# Nanobody mutants against Tetratricopeptide TPR_4

The target is Tetratricopeptide TPR_4 from Brevundimonas subvibrioides; the sequence shown may be one domain of it.

Target: MPEGRWAKILDLASDRAVRRPEIYHATRSGRHPGKLERVKIWRAIGNLTRAGLLTHTRQGFLATDDGRRALREAHRGQNG

Starting nanobody: EVQLVESGGGLVQAGGSLRLSCVASGIISSNAFLAWYRQPPGNERDWVATIVARVANYADSVKGRFTVSRDNAKNTLYLQMNSLEPEDTATYYCWDDENSIWGQGTLVTVSS

Backbone model:
């Protein structure tokens, strides 16, 4: 699994749509979640959505085909 | 610890081209989520382009005119801007999502 907030979000959202609270709890760093951490995660969700790697459905956020491909390509770069 | 420094901005006539650079001074993953934003005078910062793991995406207003690319050996993100319009006038910022840091910006002015 490639490291990084974007990769954790896309991995979480690969099989099913996930909502913002679930994304926050699964991807926040450490056990001291400040307000800045929430802002960073919300921004990452927005950036991924704007970039076409994540899509917003009625059931939450779901990785697109491009998002899953980016994950796979990042795995190859990590190994390469 | 990571710093981003943009360069390549300037004054250009409409229809012209510029290439912006964003050099990182620190360790940035070869698969980092990197983006370009711009802030027109008196307006909010708008998304322009994103590149992650060689997947690039663009705002509708710049598709076909701008190209984002990355040179991992040089720790540098590029934005090639062609067919520039006065509406492209803005301060351009580089963004690293993992570290949540901005560069200081480089000003692009497109004259009619």
């Amino acid at each position: 699994m490639p490291e990084g907030r974007w990769a954790k979000i896309l991995d979480l959202a690969s099989d099913r749509a996930v909502r913002r609270p679930e994304i926050y709890h699964a991807t926040r760093s450490g056990r001291h979640p400040g307000k800045l951490e929430r802002v960073k995660i919300w921004r990452a969700i927005g950036n991924l959505t704007r970039a076409g790697l994540l899509t917003h459905t009625r059931q939450g956020f779901l990785a697109t085909d491009d998002g899953r491909r980016a994950l796979r390509e990042a795995h190859r770069g990590q190994n390469g | 610890e990571v710093q981003l420094v943009e360069s390549g901005g300037g004054l250009v006539q409409a229809g012209g081209s510029l290439r912006l650079s964003c050099v990182a001074s620190g360790i940035i993953s070869s698969n980092a989520f990197l983006a370009w934003y711009r802030q027109p005078p008196g307006n909010e910062r708008d998304w322009v382009a994103t590149i992650v793991a060689r997947v690039a995406n663009y705002a509708d207003s710049v598709k076909g005119r701008f190209t984002v690319s990355r040179d991992n050996a040089k720790n540098t993100l590029y934005l090639q801007m062609n067919s520039l319009e006065p509406e492209d006038t803005a301060t351009y910022y580089c963004w690293d999502d993992e570290n949540s840091i901005w560069g200081q910006g480089t000003l692009v002015t497109v004259s009619s």

Every structure and every binding outcome on this page is a computer prediction; nothing here has been measured at the bench.

## 1. F33L

The first mutation is F33L, in CDR1 of the binder (numbering is sequential along each chain). In the starting design, F33 rests against W6, N47 and L48 of the target, a mostly apolar patch with one polar residue in it.

With F33L in place, predicted binding rises. L33 still sits against target W6 and L48 but no longer contacts N47, and in CDR2 the binder's A53 loses its contact with target A70. The contact list therefore gets shorter while the prediction improves, so contacts alone don't explain the gain. A plausible reading is that a smaller, still greasy side chain suits this patch better than a bulky ring. The working design now carries F33L.

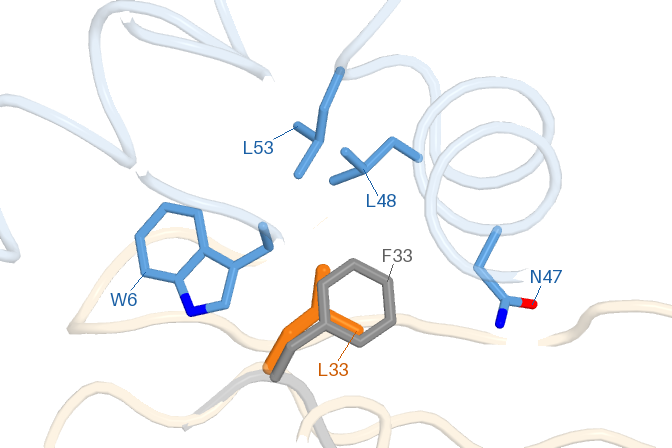
Close-up of F33L, with the old side chain in gray, the new one in orange and target residues W6, N47, L48 and L53 in blue. Only one of the repeated predictions is pictured each time, with dashes for its possible hydrogen bonds; only those that persist from model to model count as bonds in the text.

## 2. A32F

A32F changes the CDR1 residue next door. A32 is a small side chain that only grazes target W6.

Shown here is the binder carrying A32F, which is predicted to underperform the working design. F32 makes no more of W6 than alanine did, despite its size. Elsewhere, the binder's E98 picks up a hydrogen bond to the backbone of target R5, while N31 loses its contact with target A74. The likely problem is that a large apolar ring is added without finding a surface to cover. A32 stays.

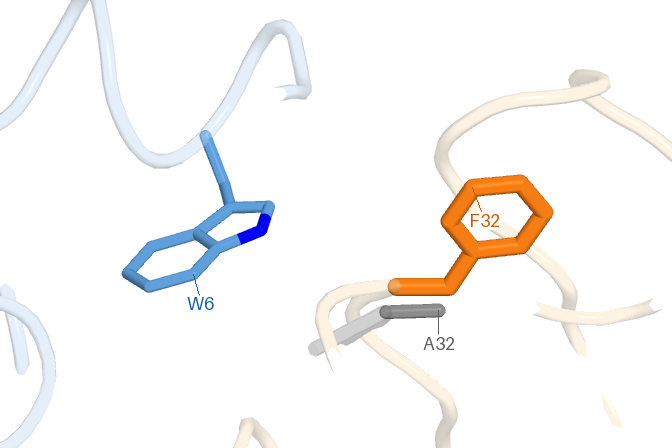
Close-up of A32F beside target residue W6.

## 3. R54S, V55L and S100D

This mutant combines three mutations. Two are in CDR2: R54S, where R54 forms a salt bridge with target E73, and V55L, where V55 lies against target R69 and A70. The third, S100D, is in CDR3, where S100 makes only light contact with target R5 and K40.

Mutant: R54S, V55L, S100D; predicted classification: affinity-reducing. S54 keeps a hydrogen bond to E73 in place of the salt bridge. L55 touches the same two residues as valine did. D100 gains a salt bridge with target R43 and also contacts K40. On paper this is close to an even trade, so the contacts don't account for the drop, and the blame can't be divided among the three mutations. None is kept.

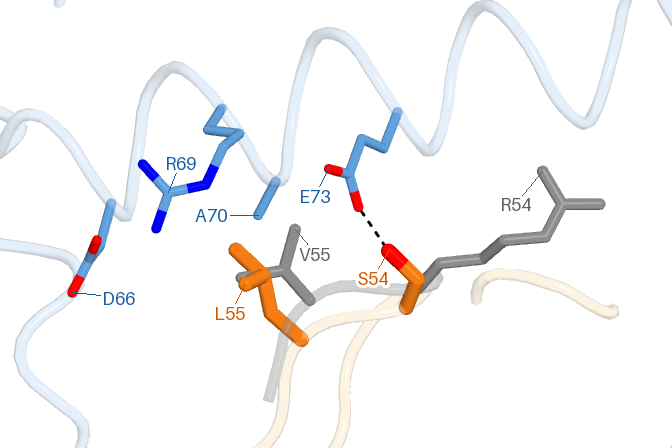
Close-up of V55L and R54S, with target residues D66, R69, A70 and E73.

## 4. R54G

R54G removes the whole side chain at a CDR2 position where arginine forms a salt bridge with target E73.

As a result of R54G, predicted affinity toward the target is neither gained nor lost. G54 has no lasting contact with the target, and the neighboring A53 of the binder now touches target W6. Losing a charge pair at so little cost suggests that this salt bridge contributes little overall, perhaps because it sits in water, where charges are already well satisfied. With no gain to show, the mutation isn't adopted and R54 remains.

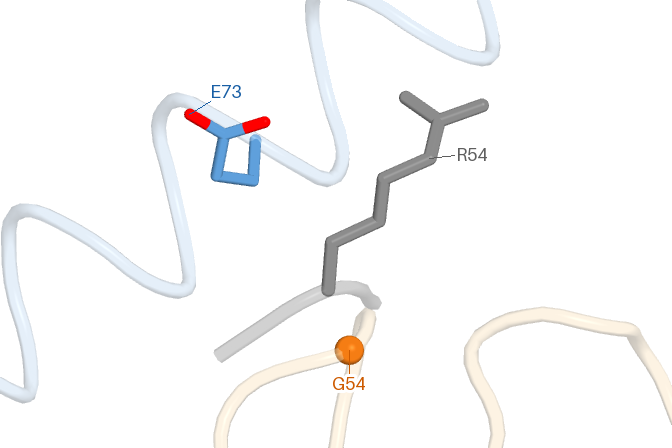
Close-up of R54G beside target residue E73.

## 5. D97I

D97I swaps an acidic residue in CDR3 for a branched, apolar one. In the working design, the backbone of D97 hydrogen-bonds to target R5, and the aspartate's negative charge sits near that arginine.

With D97I in place, predicted binding falls, and by a large margin. The model doesn't settle on a reliable placement for this mutant, so there are no new contacts worth reading. The likely reason is electrostatic: isoleucine has no charge to offer a basic arginine. The working design keeps D97.

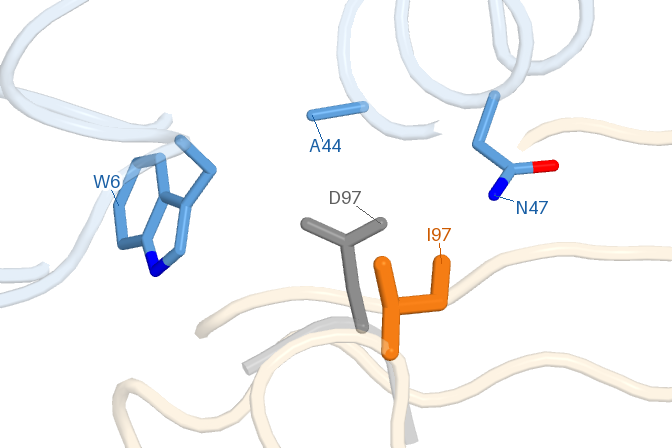
Close-up of D97I, with target residues W6, A44 and N47.

## 6. V55Y

V55Y puts a large aromatic side chain in CDR2. V55 lies against target R69 and A70.

Shown here is the binder carrying V55Y, which is predicted to outperform the working design. Y55 now contacts L53, D66 and A70 of the target, giving up R69. Nearby, the side chain of the binder's N57 moves its hydrogen bond from the backbone of target A51 to that of R50, and the binder's W47 loses its contact with A51. The gain probably comes from the larger aromatic surface, which reaches the apolar L53 as well as A70. V55Y joins F33L in the working design.

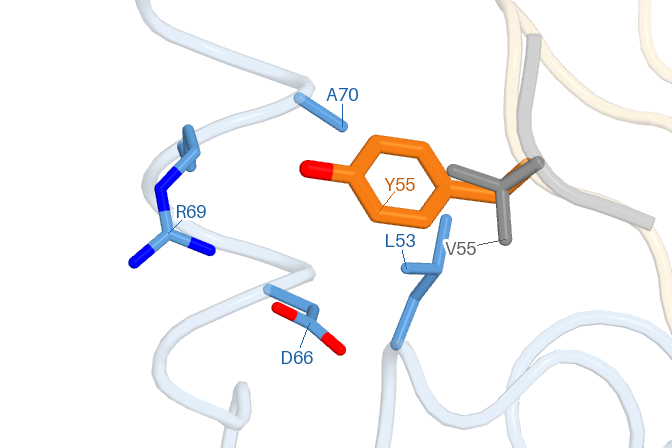
Close-up of V55Y, with the old binder laid onto the new pose and target residues L53, D66, R69 and A70.

## 7. N31M, A35H and S100D

Three mutations come together here. In CDR1, N31M replaces a residue whose backbone hydrogen-bonds to target W6 and whose side chain rests on A74, and A35H replaces a small alanine that skims target N47. In CDR3, S100D replaces a serine that hydrogen-bonds to target R5 and leans on K40.

Mutant: N31M, A35H, S100D; predicted classification: strongly affinity-reducing. No trustworthy arrangement of this mutant on the target emerges, so the fate of the individual contacts is unknown. Histidine is much bulkier than alanine and could be disruptive at position 35, but nothing here separates its effect from the other two. All three mutations are dropped.

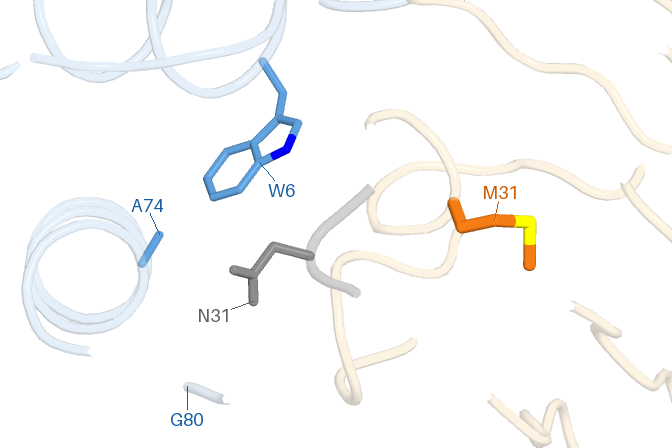
Close-up of N31M, with the variant laid onto the earlier design's pose and target residues W6, A74 and G80.

## 8. N31I, A32F and Y55F

This mutant changes N31I and A32F in CDR1 and Y55F in CDR2. Beforehand, N31 holds target W6 through its backbone and touches A74, A32 grazes W6, and Y55 covers L53, D66 and A70.

As a result of N31I, A32F and Y55F together, much of the predicted affinity toward the target is lost. Yet the contacts look healthy: I31 keeps the backbone hydrogen bond to W6 and touches target P2 and A74, F32 still only brushes W6, and F55 covers the same residues as tyrosine plus R69. The interface doesn't explain the loss. A32F was also unfavorable alone, in an earlier background, but its share here can't be separated from the others. The working design is unchanged.

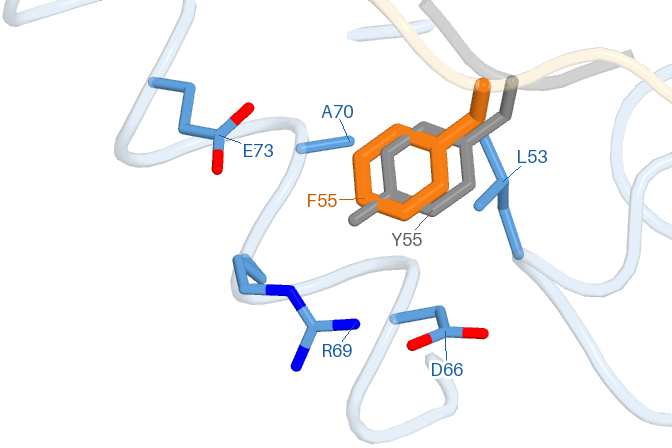
Close-up of Y55F, with target residues L53, D66, R69, A70 and E73.

## 9. T50S

T50S is a very small change in CDR2: it removes one methyl group and keeps the hydroxyl. T50 both hydrogen-bonds to target N47 and rests against it.

With T50S in place, predicted binding falls sharply. S50 keeps both interactions with N47, and the binder's N31 even gains contact with target W6. The listed contacts therefore give no reason for so large a drop. The missing methyl is the only chemical difference, so it may matter for how snugly this spot is filled, but that is a tentative reading. T50 stays.

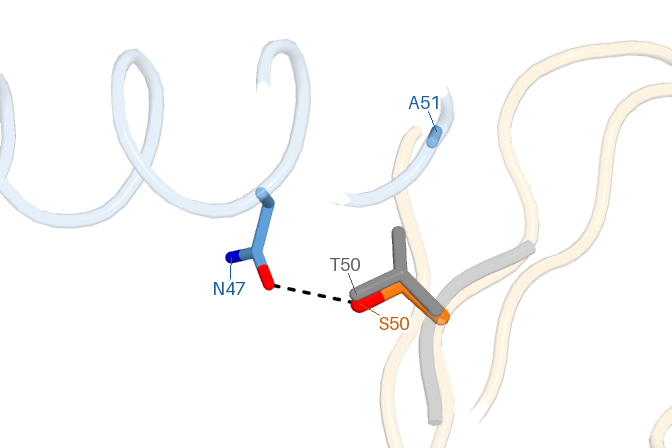
Close-up of T50S, with target residues N47 and A51.

## 10. N31M, V52I and W95D

Here N31M in CDR1, V52I in CDR2 and W95D in CDR3 are made at once. N31 hydrogen-bonds to target W6 through its backbone and touches A74, V52 sits against W6 and L53, and W95 lies on target R43.

Shown here is the binder carrying N31M, V52I and W95D, which is predicted to underperform the working design by a wide margin. M31 and I52 reproduce the contacts of the residues they replace. D95 exchanges the tryptophan's contact for a salt bridge with R43, and the binder's E98 now touches target G4. The clearest change is at position 95, where a broad aromatic surface gives way to a small charged group, but with three mutations together that is only a suspicion. None is carried forward.

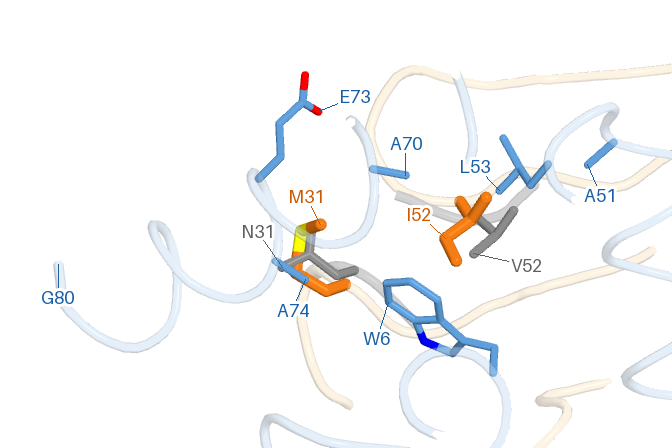
Close-up of N31M and V52I, with target residues W6, A51, L53, A70, E73, A74 and G80.

## 11. Y55N

Y55N replaces the CDR2 tyrosine with a small, polar side chain. Y55 covers L53, D66 and A70 of the target.

Mutant: Y55N; predicted classification: strongly affinity-reducing. N55 reaches only L53, and the binder's T50 loses its hydrogen bond to target N47. The probable cause is the lost aromatic surface, since asparagine is too small and too polar to cover the same patch. Y55 remains in the working design.

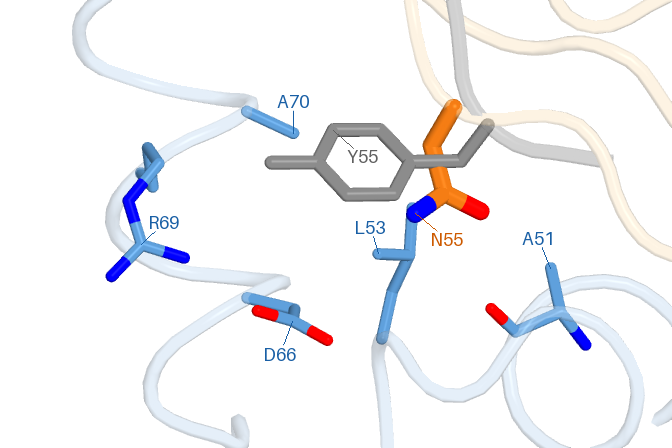
Close-up of Y55N, with target residues A51, L53, D66, R69 and A70.

## 12. N57W

N57W places the largest natural side chain at the end of CDR2. The side chain of N57 hydrogen-bonds to the backbone of target R50, and the residue also rests against R50 and A51.

As a result of N57W, predicted affinity toward the target is largely lost. The mutant has no dependable modelled placement, so its contacts can't be described. Size is the likely difficulty: tryptophan is far bulkier than asparagine at a position already close to the target. N57 is retained.

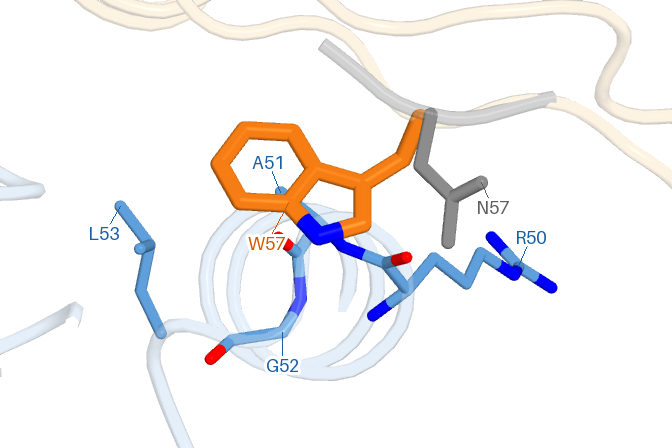
Close-up of N57W, with the variant laid onto the earlier design's pose and target residues R50, A51, G52 and L53.

## 13. N57M

N57M tries a long, flexible, apolar side chain at the same CDR2 position, where asparagine bonds to the backbone of target R50 and touches R50 and A51.

With N57M in place, predicted binding falls steeply. M57 still lies against R50 and A51, but the hydrogen bond is gone, and the binder's V52 loses its contact with target L53. Methionine, like tryptophan, is larger than asparagine, so excess bulk is a reasonable suspect, and the disturbance at V52 is consistent with that. The working design keeps N57.

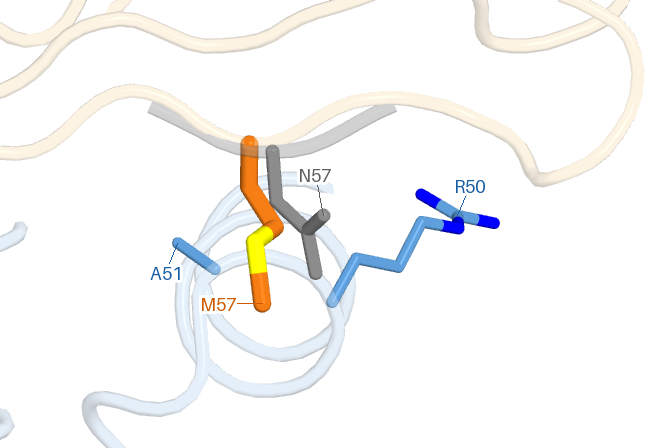
Close-up of N57M, with target residues R50 and A51.

## 14. W95Q

W95Q changes the CDR3 tryptophan that lies against target R43 to an uncharged polar residue.

Shown here is the binder carrying W95Q, which is predicted to underperform the working design. Q95 makes only fleeting contact with R43 and N47, while the binder's E98 gains contact with target G4. The likely reason is the loss of a broad aromatic surface, which can pair favorably with an arginine side chain in a way glutamine can't. W95 stays.

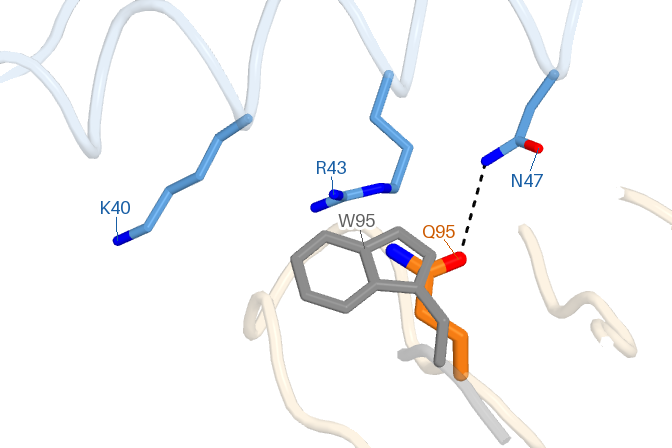
Close-up of W95Q, with target residues K40, R43 and N47.

## 15. V52I, A56T and N57A

All three mutations here are in CDR2. V52I adds one carbon to a residue that sits against target W6 and L53. A56T changes a residue with no lasting target contact. N57A trims the asparagine that bonds to the backbone of target R50 and touches R50 and A51.

Mutant: V52I, A56T, N57A; predicted classification: affinity-enhancing. I52 now reaches L48 as well as W6 and L53. T56 remains clear of the target. A57 gives up the hydrogen bond but keeps its contacts with R50 and A51. Elsewhere, the binder's D97 gains contact with target R5, and L33 loses L48. The extra apolar surface of I52 among apolar target residues is one plausible source of the gain, but the trio can't be split. All three mutations enter the working design, alongside F33L and V55Y.

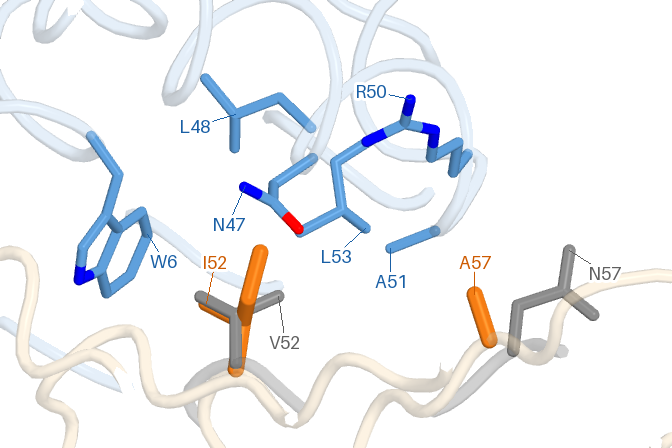
Close-up of V52I and N57A, with target residues W6, N47, L48, R50, A51 and L53.

## 16. L33Y

L33Y returns an aromatic ring to CDR1 position 33, this time with a hydroxyl. L33 now rests against target W6 and N47.

As a result of L33Y, a large part of the predicted affinity toward the target is lost. Y33 actually makes more contacts than leucine: it touches W6, A44 and N47 and hydrogen-bonds to N47. Meanwhile, the binder's W95 comes away from target R43. One interpretation is that a bulky ring at 33 gains its own contacts at the expense of its neighbors, which also fits the earlier preference for leucine over phenylalanine. L33 is kept.

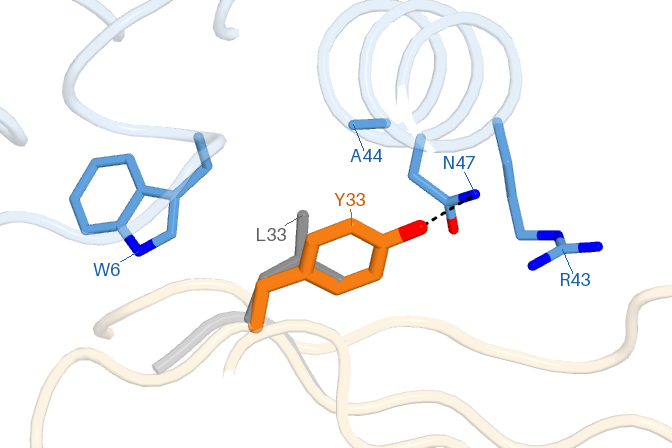
Close-up of L33Y, with target residues W6, R43, A44 and N47.

## 17. E98D

E98D shortens an acidic side chain in CDR3 by one carbon and keeps its charge. E98 has no lasting contact with the target in the working design.

With E98D in place, predicted binding stays level. D98 comes just close enough to touch target G4 and W6 lightly, while the binder's I52 loses L48 and D97 loses its contact with R5. A level result is unsurprising for a mutation that preserves charge where there was little contact to lose. The working design keeps E98.

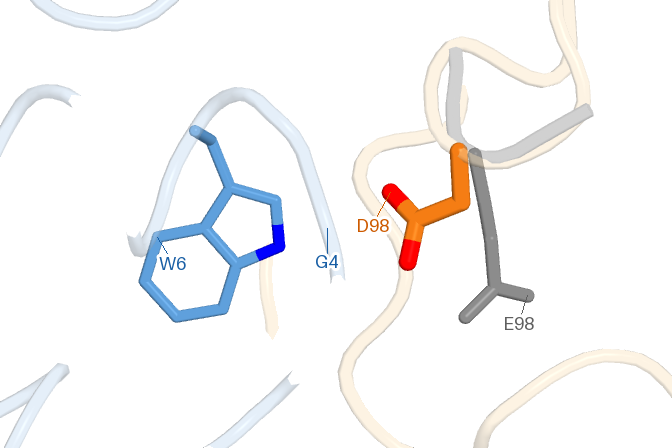
Close-up of E98D, with target residues G4 and W6.

## 18. S100W

S100W puts a large aromatic residue in CDR3 in place of a serine that hydrogen-bonds to target R5 and rests on K40.

Shown here is the binder carrying S100W, which is predicted to underperform the working design. W100 spreads over R5, E37 and K40 of the target, but the serine's hydrogen bond is gone and the binder's D97 loses contact with R5. More contact doesn't help here, probably because a bulky, mostly apolar side chain is a poor match for such a charged neighborhood. S100 stays.

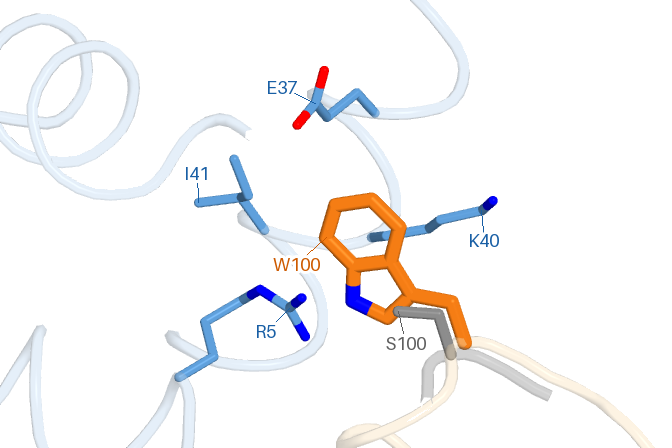
Close-up of S100W, with target residues R5, E37, K40 and I41.

## The final design

The best design overall is the one reached with V52I, A56T and N57A. It carries five mutations relative to the start: F33L, V52I, V55Y, A56T and N57A. Its predicted binding is far better than that of the starting nanobody, and its modelled interface is confident.

Final nanobody: EVQLVESGGGLVQAGGSLRLSCVASGIISSNALLAWYRQPPGNERDWVATIIARYTAYADSVKGRFTVSRDNAKNTLYLQMNSLEPEDTATYYCWDDENSIWGQGTLVTVSS

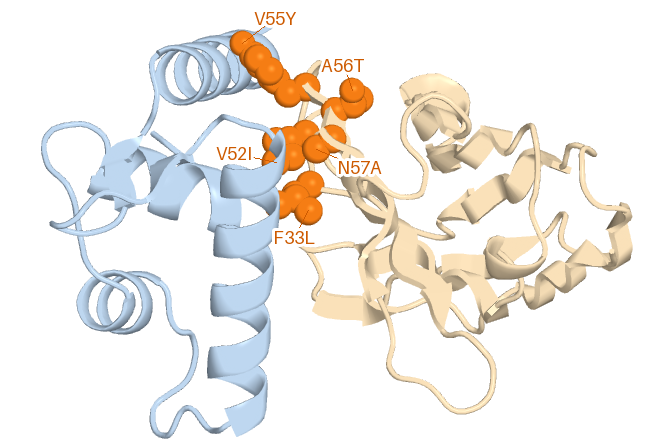
The whole final complex, with the target in pale blue, the binder in pale orange and the side chains that differ from the start as orange spheres.

## What this target wants from a binder

The predictions favor a greasy center with charged and polar contacts around it. At the center, binder positions 33 and 52 face target W6, with N47, L48 and L53 close by. Position 33 favors leucine: both aromatic residues tried there do worse, even when tyrosine adds contacts. Position 52 accepts isoleucine, which appears in one improved trio and one much poorer one, so its own value is unproven.

Position 55 favors a large aromatic side chain over target L53, D66 and A70. Tyrosine beats valine, and asparagine is much worse. Phenylalanine was tried only in a failing group, so the role of the hydroxyl is open.

Position 57 lies close to target R50 and A51 and seems to call for a small side chain. Tryptophan and methionine are both strongly unfavorable, while alanine belongs to a successful trio despite losing a hydrogen bond. At position 50, threonine is preferred even over serine, for reasons the contacts don't show.

In CDR3, the target's basic residues set the terms. Position 97 wants an acid: in the final model, D97 forms a salt bridge with target R5, and replacing it with isoleucine is very costly. Position 95 favors tryptophan against target R43, with glutamine worse alone and aspartate seen only in a failing group. Position 100 suits a small polar serine. Tryptophan is worse there, and aspartate appears only in losing combinations.

Some positions give weaker guidance. N31 holds target W6 through its backbone, but its side chain was changed only within groups, all of them much worse, so leaving it alone is the cautious choice. A32 should stay small. Arginine at 54 looks dispensable, and 98 tolerates either acid. The framework residues Y37 and W47 contact target N47, R43 and R50 in the final model, but neither was varied.

What to avoid, then, is bulk at 32, 33, 57 and 100, loss of the acid at 97, and loss of aromatic surface at 55 and 95. It is also unwise to judge a mutation by its contacts alone: several mutants here keep or add contacts and are still predicted to bind less well.